The target is an ArsR family transcriptional regulator from Pseudomonadota.

Target sequence: MSYFDYHMEHVRLAVLRVLTEAPGYAGNDSVLASAIGALGLTVTRDQLRTQIAWLEEQNLITTVRPTPSLIVAKITERGCDVAKGVAVIPGVQRPSPGA

Starting nanobody, numbered sequentially: QVQLVESGGGPVEAGGSLRLSCAASGRDVEGYSIAWFRQAPGKEREFLSVLQLLFGRTSIADSVKGRFTMSRDPAKITVYLQMNGLKPEDTAVYYCAAIPFLFGSRYNVEKRVKDWGQGTQVTVSS

Here is the predicted structure of the unmutated complex.
């Protein structure tokens, strides 16, 4: 796997984990970008949106677009299990025990 | 990285109040948590409080709960530590600190600090 592939797998886990902390288990892509950036996970907005689409395809999140420029993601029960390490899915980094 | 500037320290009489400010700036600053610590001479640095900027969650150390509160300016990235009922034992240098997005846990908060402010001296006289 390339560094980019490992980096995106880390970003996917981080998105799920941030959503587990969010009010209503939902957050828009601007909120996610800020949280991911503060974790030191550098991505473009397009890269982040690609990972959001991937996560939705895996049924780990659902999304809506209230406007053309905004994506709101909500984590599913399966997504929460993956964020906690209760479930494992290829393409998402496993969470650390002490994180 | 996040730049932090503390202000509002100074001398105060026992029983008095002070409000410390921490102005934060930098890339992705909204995704950080901002914490307050203090360090008295000859003592280890002590965690006081943390505020998660994105979702507004706060945590206050038991040692100061009821006397200290944390808040934020909704218009800018400035967090406050309101300190009431000050005692001589509250004399210390107070630091704000930037922590990556904090996931629910409070263990080892100091080890997660990415950036520290310069510190502001609080001196409580009897």
């Amino acid at each position: 796997m390339s560094y980019f592939d490992y980096h995106m797998e880390h970003v996917r886990l981080a998105v799920l984990r941030v959503l587990t902390e969010a009010p209503g288990y939902a957050g828009n892509d601007s909120v996610l970008a800020s949280a991911i950036g503060a974790l030191g996970l550098t991505v473009t907005r397009d890269q982040l949106r690609t990972q959001i689409a991937w996560l939705e395809e895996q049924n780990l999140i659902t999304t809506v677009r209230p406007t053309p420029s905004l994506i709101v993601a909500k984590i599913t029960e399966r997504g929460c299990d993956v964020a906690k390490g209760v479930a494992v899915i290829p393409g998402v980094q496993r969470p650390s025990p002490g994180a | 990285q996040v730049q932090l500037v503390e202000s509002g320290g100074g001398p105060v009489e026992a029983g008095g109040s002070l409000r410390l400010s921490c102005a934060a700036s930098g890339r992705d600053v909204e995704g950080y948590s901002i914490a307050w610590f203090r360090q008295a001479p000859g003592k280890e640095r002590e965690f006081l409080s943390v505020l998660q900027l994105l979702f507004g969650r706060t945590s206050i150390a038991d040692s100061v709960k009821g006397r200290f509160t944390m808040s934020r300016d909704p218009a800018k990235i400035t967090v406050y530590l309101q300190m009431n009922g000050l005692k001589p034992e509250d004399t210390a240098v107070y630091y704000c600190a930037a922590i990556p997005f904090l996931f629910g846990s409070r263990y080892n908060v100091e080890k997660r600090v990415k950036d520290w402010g310069q510190g502001t001296q609080v001196t409580v006289s009897s």

All structures and binding effects described here were computed rather than measured.

## Variant 1

The binder received R27K, Y32Q and F103V, and predicted binding declined. Position 27 made no steady contact either way. Gln32 only grazed target Ala38, where Tyr32 had packed. Val103 kept Phe103's contact with target Arg17 and reached Glu21, but lost Val18 and Leu39, so reduced hydrophobic packing may have contributed.

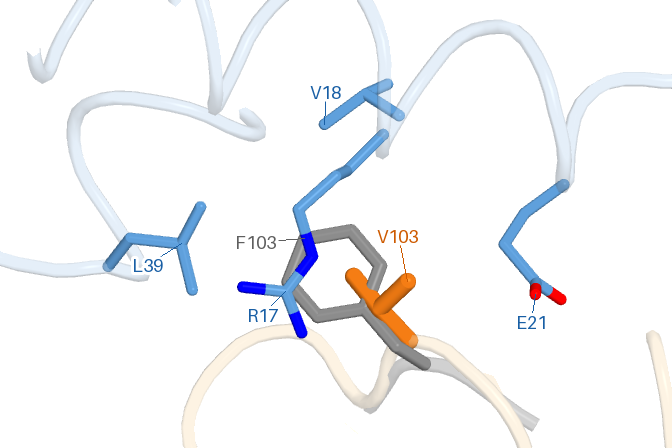
F103V near target Arg17, Val18, Glu21 and Leu39, with the old side chain gray, the new one orange and target residues blue. Only one of the repeated predictions is pictured each time, with dashes for its possible hydrogen bonds; the text counts only contacts that most of the models share.

## Variant 2

Together, Y32F, R57I and F103R greatly hindered predicted binding, leaving no reliable pose. Binder Arg57 had formed a salt bridge with target Glu21 and a hydrogen bond to its backbone, and isoleucine's side chain can make neither. Arg103 also brought positive charge to a position beside target Arg17.

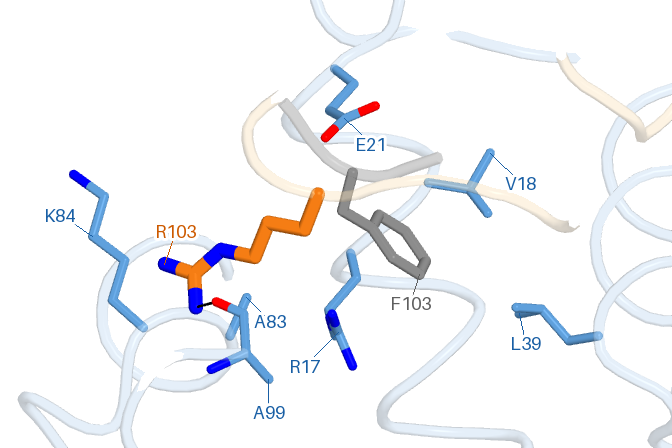
F103R with target Arg17, Val18, Glu21 and Leu39.

## Variant 3

The E30M, G31V, R57Y variant showed much poorer predicted binding and could not be placed confidently. Binder Gly31 had brushed target Ser34, Ala35 and Ala38, so valine may have crowded that helix. Tyr57 also lacked the charge to pair with target Glu21.

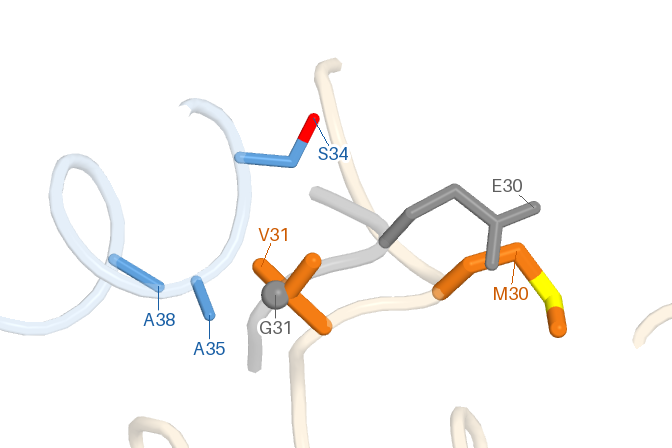
G31V and E30M with target Ser34, Ala35 and Ala38.

## Variant 4

R27A, E30S, P100F and F103Y seemed to diminish predicted affinity sharply, and the pose became uncertain. Binder Pro100 and Phe103 had both rested against target Leu39. Replacing proline may have loosened the CDR3 loop, though the four mutations could not be separated.

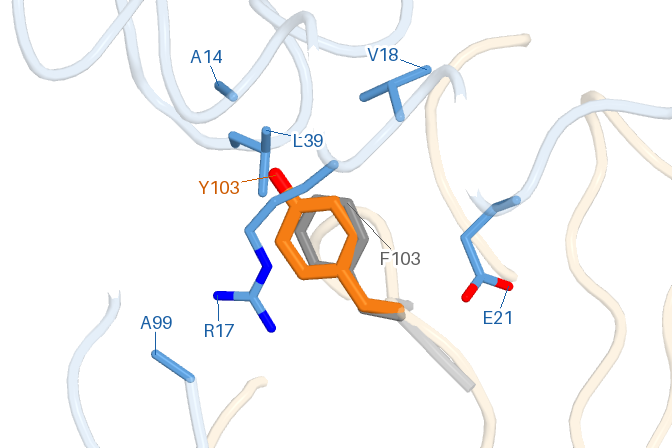
F103Y with target Arg17, Val18, Glu21 and Leu39.

## Variant 5

With Y32F, L54F and F103Y, the predicted outcome was a decline. Phe32 still packed against target Ala38, but Phe54 held Val31 without Ala35, and Tyr103 held only Leu39. Binder Pro100 gained target Ala38, and Leu102 gained Arg17 and Val18, while Phe101 lost Leu39 and Arg57 stopped packing against Glu21. The larger side chains apparently shifted the fit.

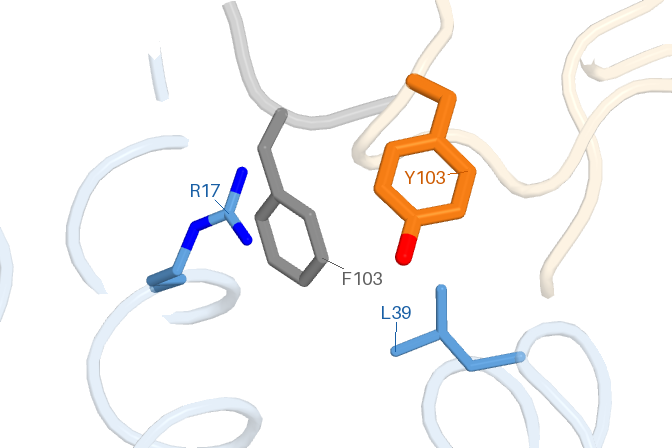
F103Y with target Arg17 and Leu39, the old binder overlaid on the new pose.

## Variant 6

For this binder, R27S, L54H and R112F strongly hindered modelled binding, and no dependable pose emerged. Of the replaced residues, only Leu54 had steadily touched the target, at Val31 and Ala35. A polar histidine plausibly suited those nonpolar side chains poorly.

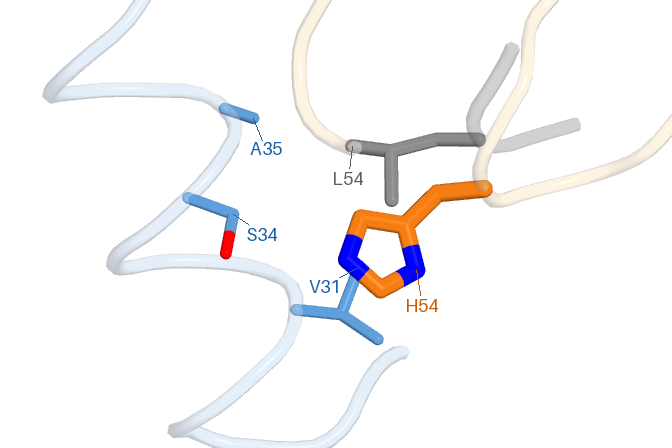
L54H with target Val31, Ser34 and Ala35.

## Variant 7

The D28L, G31S, P100A variant showed far poorer predicted binding, with no trustworthy pose. Binder Asp28 had packed against target Gly37, and Pro100 against Leu39. Losing proline's rigidity, or adding a side chain at binder position 31, could have disturbed this close approach.

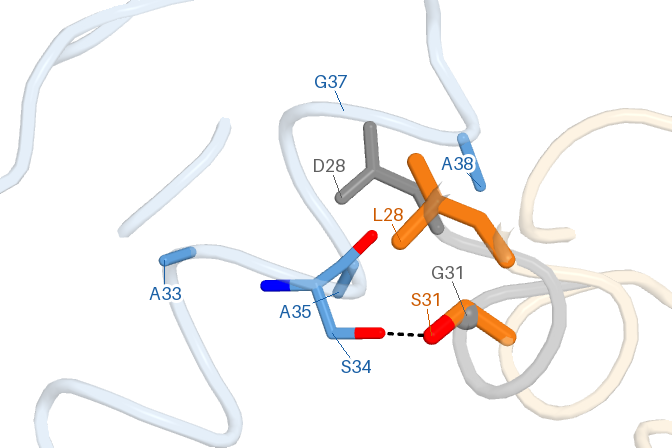
D28L and G31S with target Ser34, Ala35, Gly37 and Ala38.

## Variant 8

R27N, L54V, P100W and F103W appeared to reduce predicted affinity greatly, leaving the complex unresolved. Valine shortened the side chain that had reached target Val31 and Ala35, while two tryptophans may have been too bulky around target Leu39.

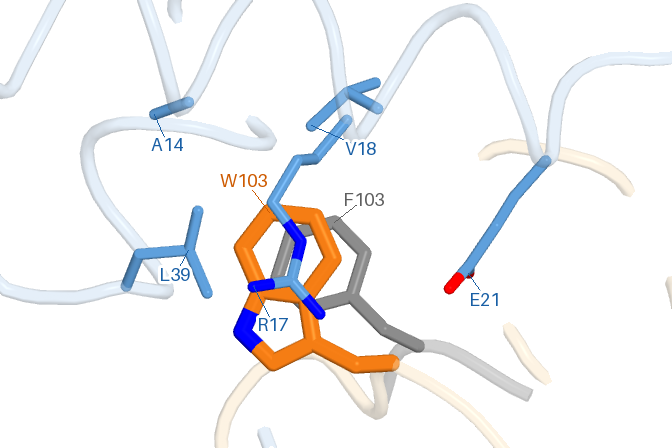
F103W with target Arg17, Val18, Glu21 and Leu39.

## Variant 9

S33A, I34L and F103L were introduced, and predicted binding declined. Binder positions 33 and 34 made no steady contact, and Leu103 preserved the packing against target Arg17, Val18 and Leu39. The losses lay in CDR2, where Phe55 left target Val18 and Arg57 stopped packing against Glu21.

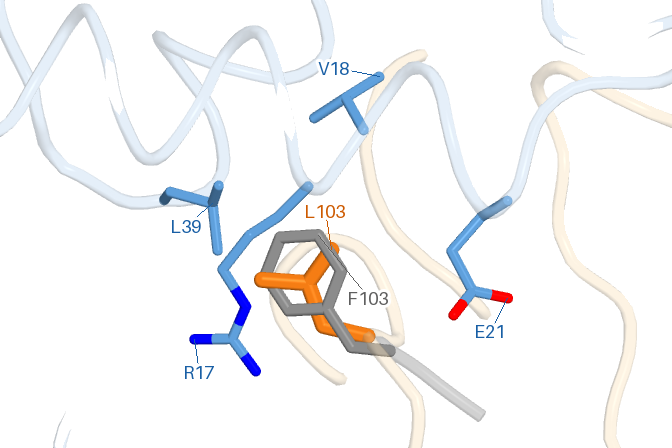
F103L with target Arg17, Val18, Glu21 and Leu39.

## Variant 10

Combining Y32G, L54R, F101I and F103Y severely hindered predicted binding and gave no confident placement. Binder Phe101 had spanned target Val18, Glu21, Ala35 and Leu39, a stretch isoleucine might not cover. Gly32 removed the ring lying against target Ala38, and Arg54 put charge at a nonpolar contact.

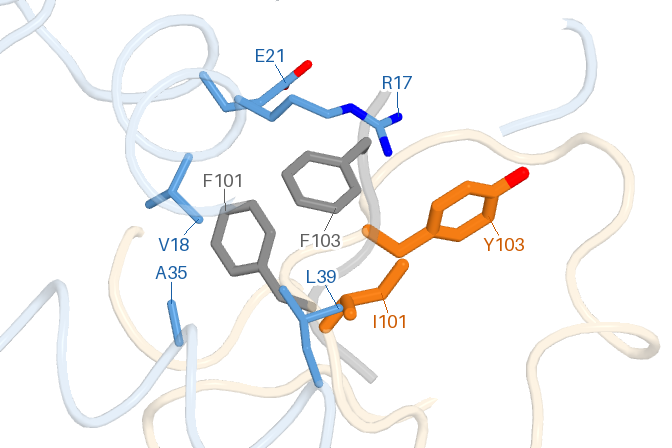
F101I and F103Y overlaid on the earlier pose, with target Arg17, Val18, Ala35 and Leu39.

## Variant 11

The S33A, I34L, N108D variant showed better predicted binding and became the parent sequence. None of these positions touched the target steadily before or after, so contacts did not explain the gain. Variant 9 shared S33A and I34L, suggesting that adding Asp108, keeping Phe103, or both made the difference.

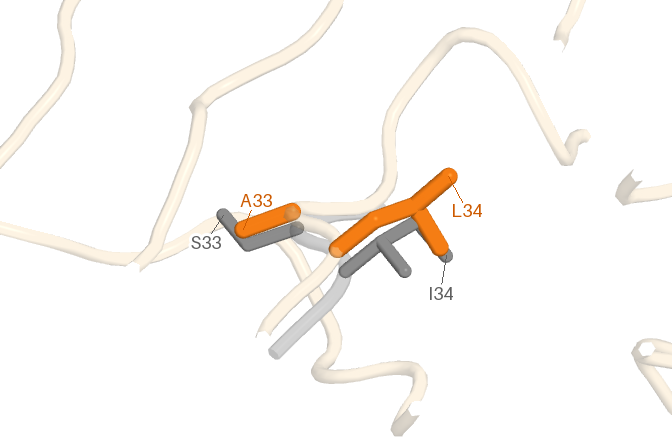
S33A and I34L, with no target residue close enough to draw.

## Variant 12

G31E, L54R, F101Y and G104R seemed to diminish predicted affinity steeply, and no credible pose remained. In the parent sequence, Gly104 made a backbone hydrogen bond to target Glu21, which a large side chain might have disrupted. Glu31 and Arg54 both added bulk and charge beside target Ala35.

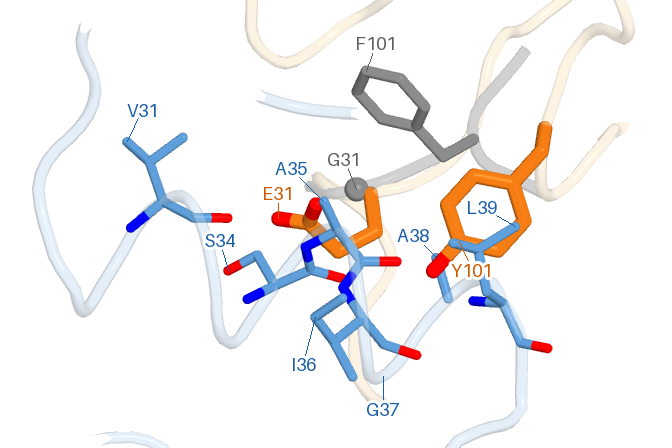
F101Y and G31E overlaid on the earlier pose, with target Ser34, Ala35, Ala38 and Leu39.

## Variant 13

The binder received S105G, V109L and K111R, and predicted binding improved, making this the parent sequence. Neither the old nor the new residues made steady target contacts. An effect on CDR3's shape was possible but unproven.

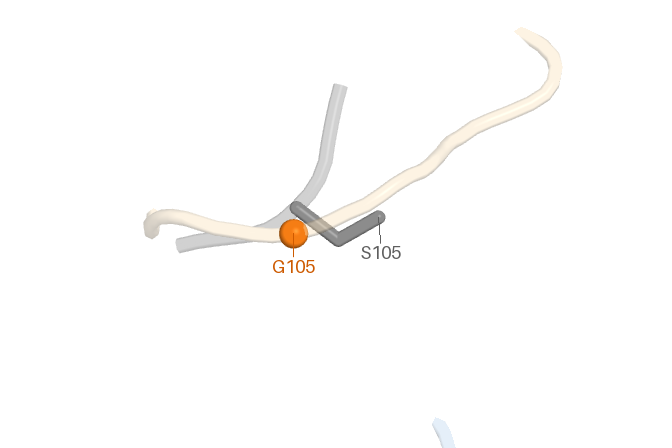
S105G, with no target residue close enough to draw.

## Variant 14

Q52E, F103L, Y107G and K114R helped predicted binding and were carried into the parent sequence. Leu103 kept target Arg17 and Leu39 but gave up Val18 and Glu21. Arg114 newly grazed target Ala38, while positions 52 and 107 still lacked steady contacts. Binder Phe55 lost target Val18 and Glu21, and Arg57 lost its salt bridge but retained its hydrogen bond.

These mostly reduced contacts did not explain the gain. Since F103L also appeared in the poorer variant 9, leucine could be called tolerated here, but not beneficial in itself.

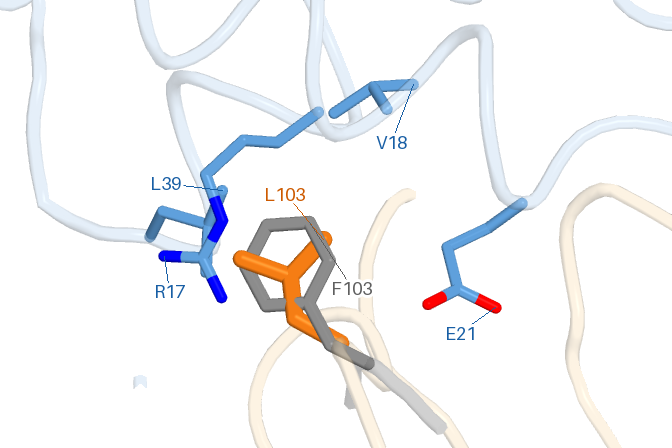
F103L with target Arg17, Val18, Glu21 and Leu39.

## Variant 15

The G31V, Y32L, F101I, L102N variant showed much poorer predicted binding and lacked a reliable pose. It removed the aromatic rings packed against target Ala38 and between Val18 and Leu39. Aliphatic replacements may have covered these surfaces poorly, and binder Val31 again risked crowding the helix.

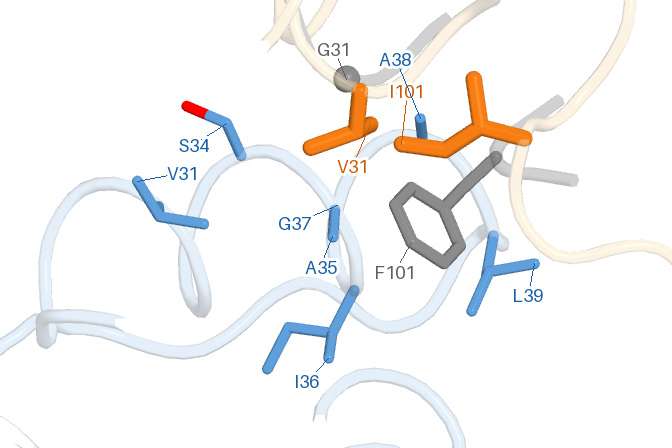
F101I and G31V overlaid on the earlier pose, with target Ser34, Ala35, Ala38 and Leu39.

## Variant 16

F55T, R57G and L103R seemed to weaken predicted affinity drastically, leaving the pose uncertain. Binder Phe55 had covered target Ala22, Pro23 and Val31, probably too broad a surface for threonine. Gly57 removed the side chain that had reached target Glu21, and Arg103 again risked repulsion from target Arg17.

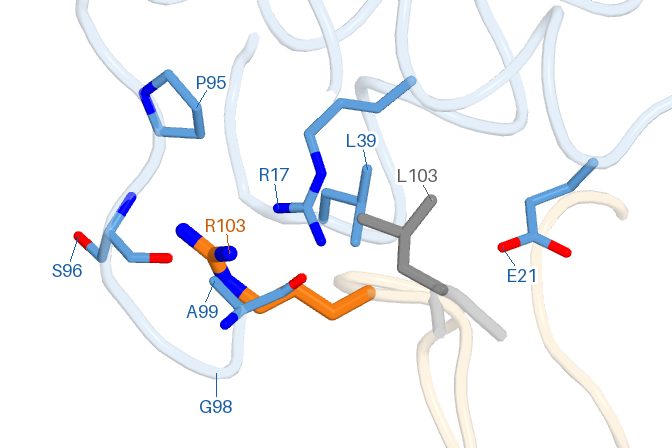
L103R overlaid on the earlier pose, with target Arg17, Glu21 and Leu39.

## Variant 17

P100Q, F101M and R106K were introduced, and the predicted outcome was a large decline. Gln100 packed against target Leu39 and hydrogen-bonded to its backbone, where proline had by then made only slight contact. However, Met101 merely brushed target Val18, Ala35 and Leu39, and Lys106 lost arginine's faint contact with Glu21. The new hydrogen bond apparently could not offset losing phenylalanine's packing or proline's rigidity.

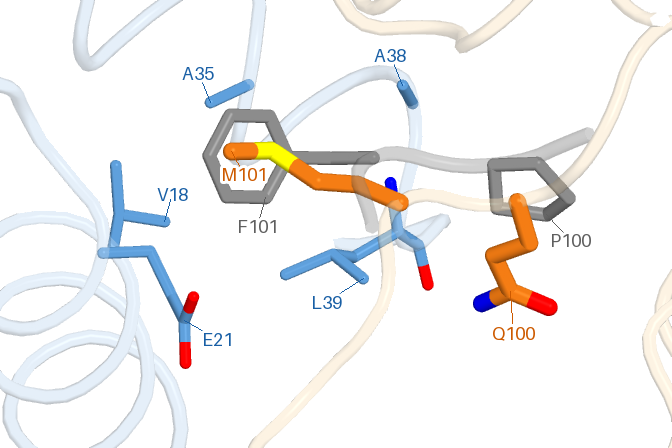
F101M and P100Q with target Val18, Glu21, Ala35, Ala38 and Leu39.

## The design and its target

Variant 14 was the best overall, with a confidently modelled interface and far better predicted binding than the start. It carried S33A, I34L, Q52E, F103L, S105G, Y107G, N108D, V109L, K111R and K114R.

Final sequence: QVQLVESGGGPVEAGGSLRLSCAASGRDVEGYALAWFRQAPGKEREFLSVLELLFGRTSIADSVKGRFTMSRDPAKITVYLQMNGLKPEDTAVYYCAAIPFLLGGRGDLERRVRDWGQGTQVTVSS

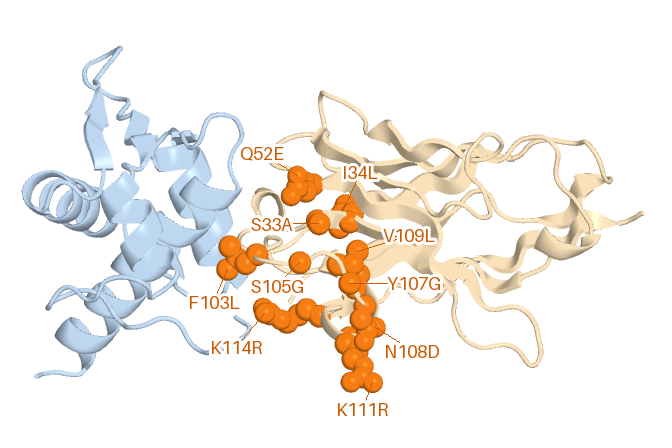
The final complex, with the target pale blue, the binder pale orange and side chains that differ from the start as orange spheres.

The predictions favored hydrophobic coverage of the target's helices. Binder Phe101 spanned target Val18, Glu21, Ala35 and Leu39, with leucine or phenylalanine at 103 against Arg17 and Leu39. Binder Leu54 covered target Val31, Ser34 and Ala35, and Phe55 covered Ala22, Pro23 and Val31. Along the edge, binder Tyr32 met target Ala38 and Asp28 met Gly37. Binder Arg57 and Gly104 supplied hydrogen bonds to target Glu21, though the salt bridge proved dispensable.

The predictions also favored keeping binder Gly31 and Pro100, and avoiding charged or polar residues at 54, replacements for Phe101, and arginine or larger rings at 103. Every variant combined mutations, so these preferences remained inferences. The predicted gains came from variants that preserved the core and mostly changed residues outside direct contact.